The target is a polyketide cyclase from Vitiosangium sp., or possibly one domain of it.

Target sequence: MSFQTCPTDIFEASAEHIWELLTTPRLYEEWVDARLLNGPERPLVAGDRLILGAGPGHRLKVVFDVLRLVPKEEVVLDVRLPFGVANHEVLRITPLGPRRCRVTYN

Starting minibinder sequence: QESSGFTLGSIFIPLLLVIASNKPLTFIEIVKFKSEENAKGFKEMVESIVKSLNEKKYKASVEGFISKDKDGNYVLELYISIEKR

The two are predicted to dock like this:
């Protein structure tokens, strides 16, 4: 279980825009500084596997297995990180207005 | 495999918030490990990721602290700050 003291889960962006950023691997390098090492550049579908490179030289491997997608509403992933860290991640997007949404996770 | 509290949201969601709101964020992640070696390795990995972000379009920092709880687990506390440059 992680403890967070700060991040709000309300975004001043549409649910559609957040969905696009979360589910389009070719965009990741621009905003999260993670290079797609293996996997589709196209928007994700269930069953996709991604290997991302993070950190200096993008040498740190992160593996995403996409388990389920409900468009603009839900992303379910298994995520594997180095040093034996793994998590089952459920992200949900709830529209709050035309330019506002809430993202909840886990 | 090690049990973990570290999620996808630990990096993606704070970065999305910084992008969407243009506001700095500070947050804490807590991860438990059965071995000190894995706790130290994961801490160094996160420090490396934060360094990479800081060299690009973010001003970012992390401090990590490892302690031992009563069950013998190694608890890594990560204090992370991120903002746009």
């Amino acid at each position: 279980m992680s403890f967070q003291t700060c991040p709000t889960d309300i975004f001043e962006a549409s649910a559609e825009h957040i969905w696009e950023l979360l589910t389009t691997p070719r965009l990741y390098e621009e905003w999260v500084d993670a290079r797609l090492l293996n996997g589709p550049e196209r928007p994700l579908v269930a069953g996709d596997r991604l290997i991302l490179g993070a950190g200096p030289g993008h040498r740190l491997k992160v593996v995403f297995d996409v388990l389920r997608l409900v468009p603009k509403e839900e992303v379910v992933l298994d995520v594997r990180l180095p040093f034996g860290v793994a998590n089952h991640e459920v992200l949900r997007i709830t529209p709050l207005g035309p330019r506002r949404c809430r993202v909840t996770y886990n | 495999q090690e049990s973990s509290g570290f999620t996808l949201g630990s990096i993606f969601i704070p970065l999305l918030l910084v992008i969407a709101s243009n506001k700095p964020l500070t947050f804490i992640e807590i991860v438990k490990f059965k071995s000190e070696e894995n706790a130290k390795g994961f801490k160094e990995m996160v420090e490396s990721i934060v360094k990479s972000l800081n060299e690009k379009k973010y001003k970012a920092s992390v401090e990590g602290f490892i302690s031992k709880d009563k069950d013998g687990n190694y608890v890594l506390e990560l204090y992370i700050s991120i903002e746009k440059r």

All structures and binding effects described here are computed predictions, not laboratory measurements.

What happens when the binder's first helix takes L15Q and I19F together? Leu15 lies against the target's Trp31 and Val32, and Ile19 against Trp31. The pair is expected to help, and this mutant becomes the parent. The binder shifts, with Gln15 keeping the old contacts and hydrogen bonding to the backbone of the target's Asp33, while Phe19 spreads over Leu21, Glu30 and Trp31. The broad ring plausibly suits this largely nonpolar surface, but neither swap can be credited alone.

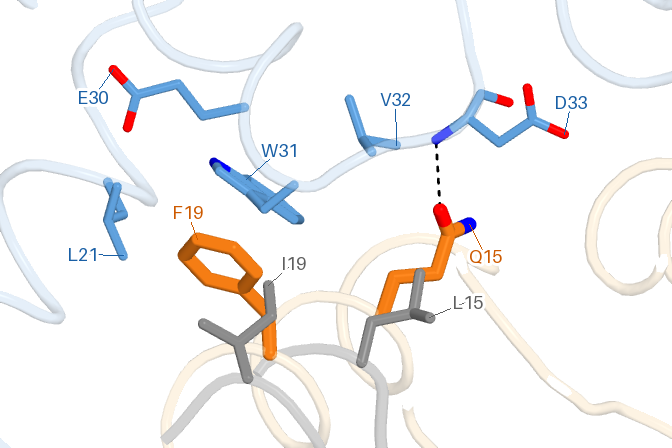
L15Q and I19F beside the target's Leu21, Glu30, Trp31, Val32 and Asp33, with old side chains gray, new ones orange and target residues blue. Throughout, dashed lines are the polar contacts of just the one model drawn; the discussion ignores those that don't recur across predictions.

How does S3G fare in the binder's first strand? Ser3 only grazes the target's Asn87. The mutant ranks lower and is dropped. Gly3 brushes Val85 and Asn87, so its contacts explain little, though glycine's flexibility may loosen the strand.

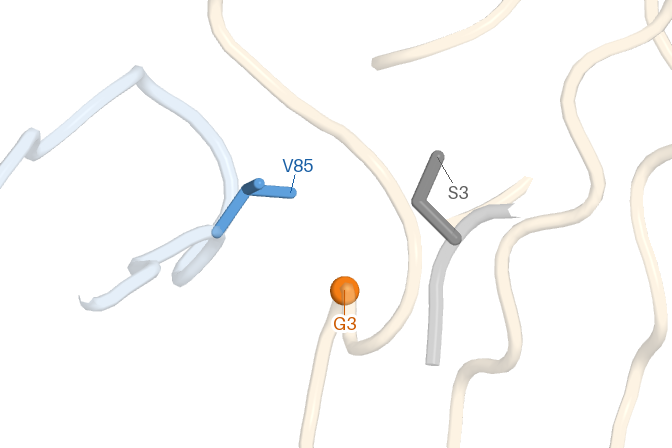
S3G near the target's Val85, with the old binder laid onto the new pose.

What does T26V do in the second strand? The binder's Thr26 rests on the target's Met1 and Phe3 and shares a backbone hydrogen bond with Gln4. The predicted effect is negative, so threonine stays. Val26 has no lasting target contact, and the binder's Tyr79 also leaves Phe3. Replacing a hydroxyl with a methyl may unsettle the pairing with the target's N-terminus.

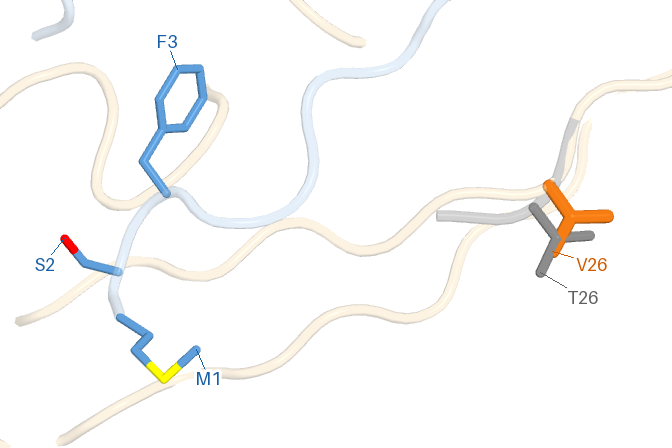
T26V with the target's Met1, Ser2 and Phe3.

Does the length of an amide side chain matter in N38Q? Asn38, in the binder's second helix, makes only glancing contact with the target's Phe83. The swap is computed to be unfavorable and is not kept. Gln38 touches Phe83 just as lightly, and although the binder's Thr26 slips off the target's Phe3, there is no clear local explanation.

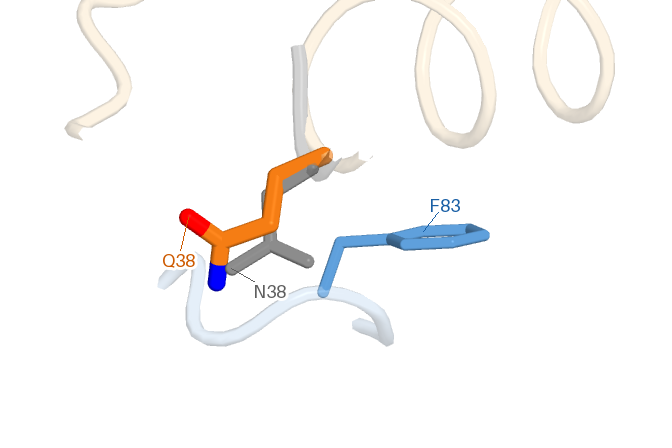
N38Q next to the target's Phe83.

What about L16V, in the first helix? The binder's Leu16 sits against the target's Leu21, Leu22 and Trp31. This mutant ranks higher and is the new parent. Val16 keeps those partners, while the binder's Leu17 gains the target's Ile18 and its Lys57 gains Glu30. Contacts with the target's Phe3 fall away. A smaller side chain may let the helix settle more comfortably into this hydrophobic patch.

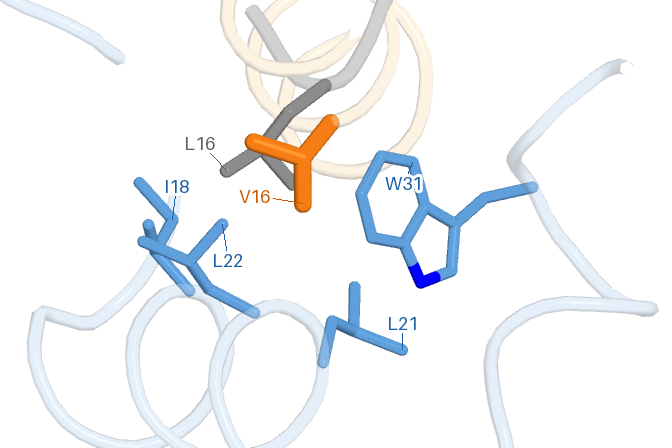
L16V among the target's Ile18, Leu21, Leu22 and Trp31.

How does Q15M compare? The binder's Gln15 touches the target's Trp31 and Val32 and hydrogen bonds to the backbone of Asp33. The prediction is essentially unchanged, and the parent keeps glutamine. Met15 holds the packing without the hydrogen bond, which suggests that the bond is dispensable or that a greasier side chain makes up for it.

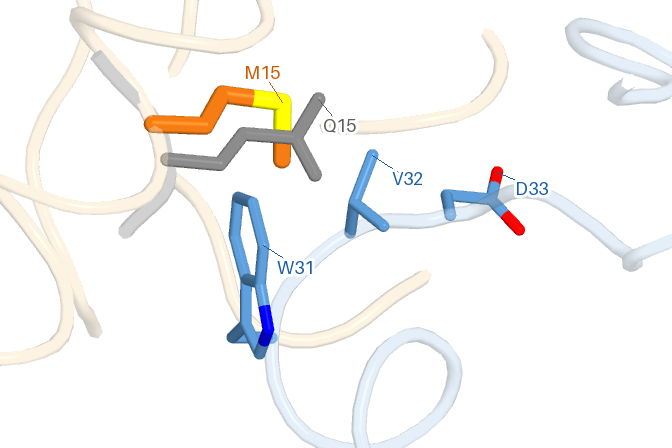
Q15M with the target's Trp31, Val32 and Asp33.

What comes of combining L17E and F19M in the first helix? The binder's Leu17 nestles among the target's Phe11, Ile18, Val103 and Tyr105, while its Phe19 covers Leu21, Glu30 and Trp31. The pair is expected to hurt badly and is discarded. The pose moves, leaving Glu17 on Thr8 and Phe11 and Met19 with no stable partner. A carboxylate is probably ill suited to that hydrophobic pocket, but the loss of the aromatic ring could contribute too.

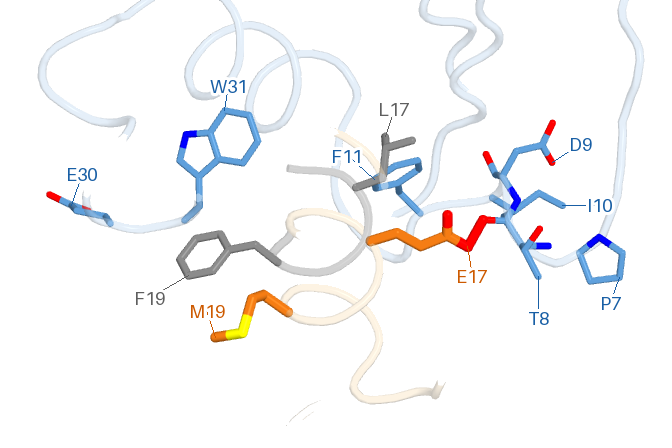
L17E and F19M with the target's Pro7 to Phe11, Glu30 and Trp31.

How do I28D and M45N play out together? Ile28, in the binder's second strand, skims the target's Ser2 and Gln4, and Met45, in its second helix, lies on Leu60, Pro82 and Phe83. The mutant ranks about level with the parent, which stays. Asp28 has no steady contact and Asn45 keeps only Leu60, while the binder's Asn38 settles onto the target's Phe83. That may offset the loss, or these positions may simply be tolerant.

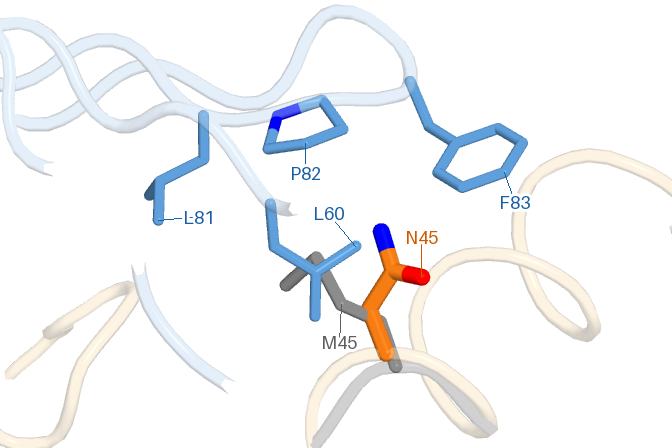
M45N with the target's Leu60, Leu81, Pro82 and Phe83.

What does the extra carbon of V16I do? The binder's Val16 contacts the target's Leu21, Leu22 and Trp31. The predicted effect is negative, so valine remains. Ile16 additionally reaches Ile18, but the binder's Leu17 loses both Ile18 and Tyr105. The larger side chain seems to gain its contact at its neighbor's expense.

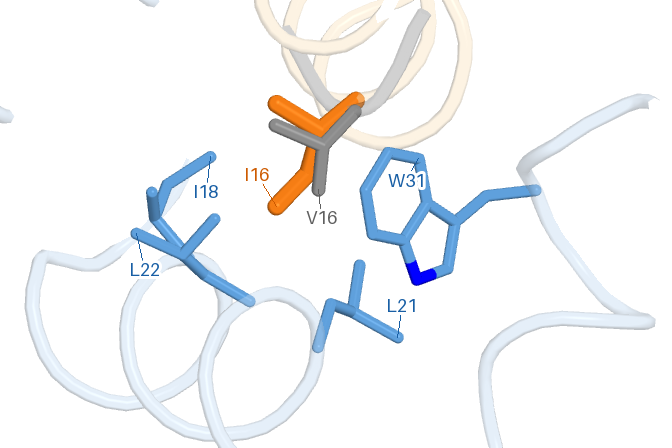
V16I among the target's Ile18, Leu21, Leu22 and Trp31.

Does L53V make a difference in the second helix? The binder's Leu53 leans on the target's Asp33 and hydrogen bonds to it through its own backbone. The swap is computed to be roughly neutral and is not adopted. Val53 preserves both interactions, as makes sense for a bond that does not use the side chain.

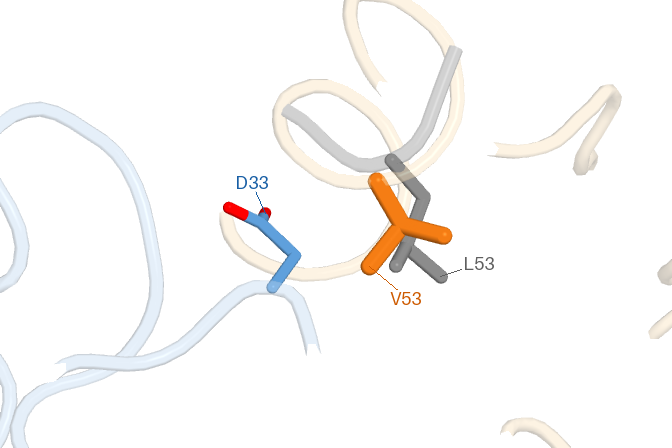
L53V beside the target's Asp33.

What happens with L17Y and E29D? The binder's Leu17 occupies the target's pocket of Phe11, Ile18, Val103 and Tyr105, whereas its Glu29, in the second strand, has no regular target contact. The mutant ranks lower, and the parent stands. Tyr17 retains only Phe11, Asp29 stays off the target, and the salt bridge from the binder's Lys23 to the target's Asp9 breaks. Tyrosine may be too bulky for the pocket, though an indirect effect of E29D cannot be excluded.

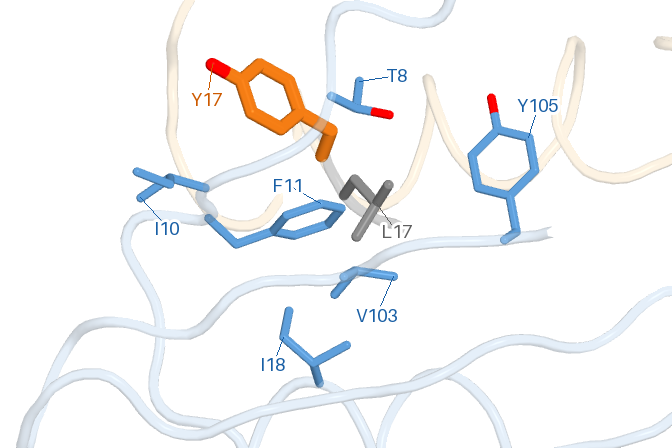
L17Y with the target's Thr8, Ile10, Phe11, Ile18, Val103 and Tyr105.

How about L8S, in the loop before the first helix? In the current parent, the binder's Leu8 makes only faint contact with the target's Asn87. The swap is computed to be favorable, and the mutant takes over as parent. Ser8 hydrogen bonds to the target's Glu89. The likely gain is that an underused hydrophobic side chain gives way to a small hydroxyl that suits a nearby carboxylate.

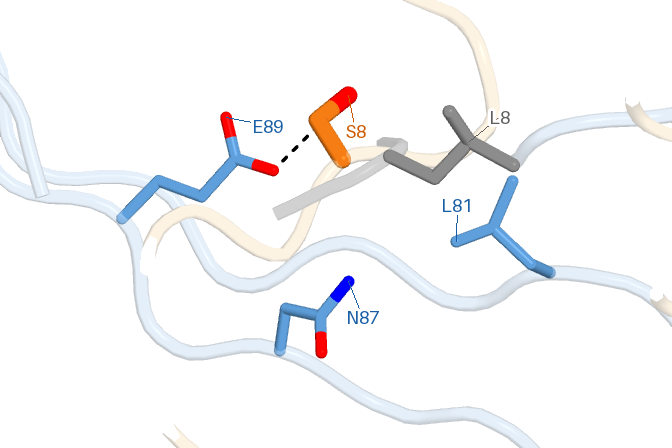
L8S with the target's Leu81, Asn87 and Glu89.

What does V16I do with Ser8 in place? The binder's Val16 now rests on the target's Leu21 and Trp31. Here the predicted effect is strongly negative, and the swap is rejected. Ile16 touches Leu21, Leu22 and Val32 but misses Trp31, and the binder's Phe12 trades the target's Leu22, Tyr28 and Trp31 for Ala34, Ala54 and Val62. Again, added bulk at position 16 appears to dislodge a nearby residue.

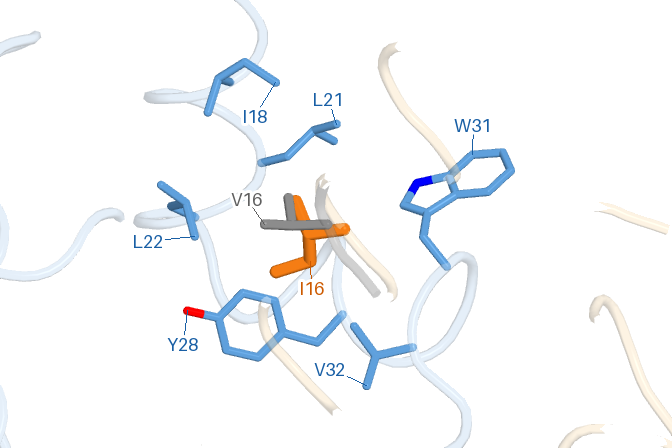
V16I with the target's Ile18, Leu21, Leu22, Tyr28, Trp31 and Val32.

And L17Y paired with K57N? The binder's Leu17 meets the target's Phe11, Ile18, Val103 and Tyr105, and its Lys57, in the loop after the second helix, lies along Glu30 and Trp31. This mutant ranks far lower and is set aside. The binder shifts, Tyr17 again keeps only Phe11, Asn57 loses steady contact, and the binder's Phe12 leaves the target's Leu22 and Tyr28. An oversized tyrosine and an asparagine too short to reach could both be responsible.

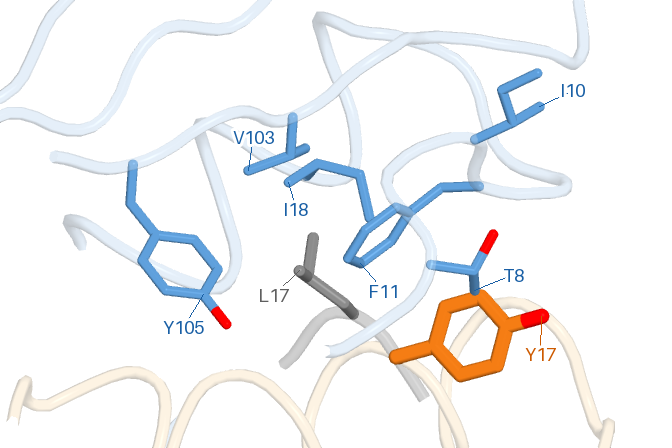
L17Y near the target's Thr8, Ile10, Phe11, Ile18, Val103 and Tyr105.

What is the effect of F6M? Phe6, in a binder loop, lies against the target's Tyr105 and Asn106. The computed ranking hardly moves, so phenylalanine is retained. Met6 just brushes Asn106, which suggests that the ring's packing here adds little.

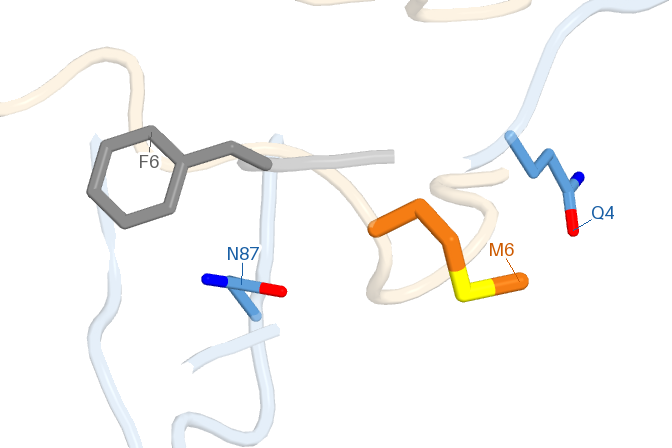
F6M near the target's Gln4 and Asn87, with the old binder laid onto the new pose.

What does L17V do by itself? The binder's Leu17 spans the target's Phe11, Ile18, Val103 and Tyr105. The swap is expected to hurt severely, and leucine stays. Val17 keeps Phe11 and Val103 but loses the others, and the binder's Phe12 comes off the target's Leu22. Valine is hydrophobic but apparently too short, so leucine's reach and shape seem to matter.

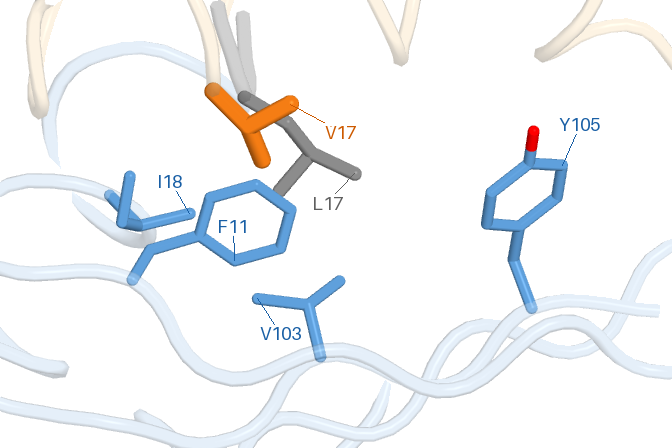
L17V with the target's Phe11, Ile18, Val103 and Tyr105.

How does S21Y turn out? Ser21, in the binder's first helix, touches the target's Phe11. The swap is computed to be highly unfavorable and is not carried forward. Tyr21 contacts Phe11, Ala13, His17, Ile18 and Leu21 and hydrogen bonds to His17. However, the binder's Phe12 loses the target's Leu22 and Trp31, and its Gln15 also loses Trp31. The big ring may lever the helix out of its seat, costing more than its own contacts repay.

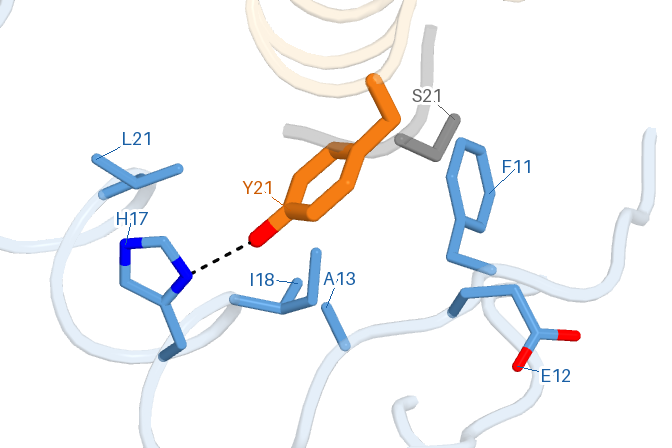
S21Y with the target's Phe11, Glu12, Ala13, His17, Ile18 and Leu21.

The best design overall carries L8S, L15Q, L16V and I19F. It ranks far above the start, and its interface is predicted with confidence.

Final binder sequence: QESSGFTSGSIFIPQVLVFASNKPLTFIEIVKFKSEENAKGFKEMVESIVKSLNEKKYKASVEGFISKDKDGNYVLELYISIEKR

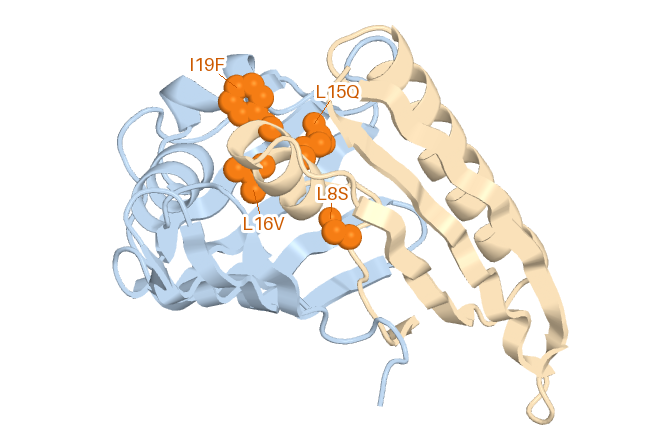
The final complex, with the target pale blue, the binder pale orange and side chains that differ from the start shown as orange spheres.

The predictions favor a closely fitted hydrophobic first helix on the binder. That means leucine at position 17 for the target's Phe11, Ile18, Val103 and Tyr105, compact valine at 16 against Leu21 and Trp31, and a small residue at 21. The binder's aromatic Phe12 and Phe19 both contact the target's Trp31, though Phe12 is never swapped and Phe19 never alone. Position 15 accepts glutamine or methionine.

Around this core, the predictions favor the binder's Ser8 facing the target's Glu89, along with keeping its Ser3, Thr26 and Asn38. The modelled interface also has salt bridges from the binder's Lys23 and Lys56 to the target's Asp9 and Asp33, and packing of its Phe42 on Leu81, Phe83 and Val85, none tested directly. Binder positions 6 and 53 look tolerant, as do 28 and 45 when changed together.

The swaps to avoid are those that add bulk at 16 or 21, shorten Leu17 or, on the evidence of paired swaps, put a charge or a large ring at 17. New contacts are not expected to help this binder if they disturb the seating of its Phe12 and Leu17.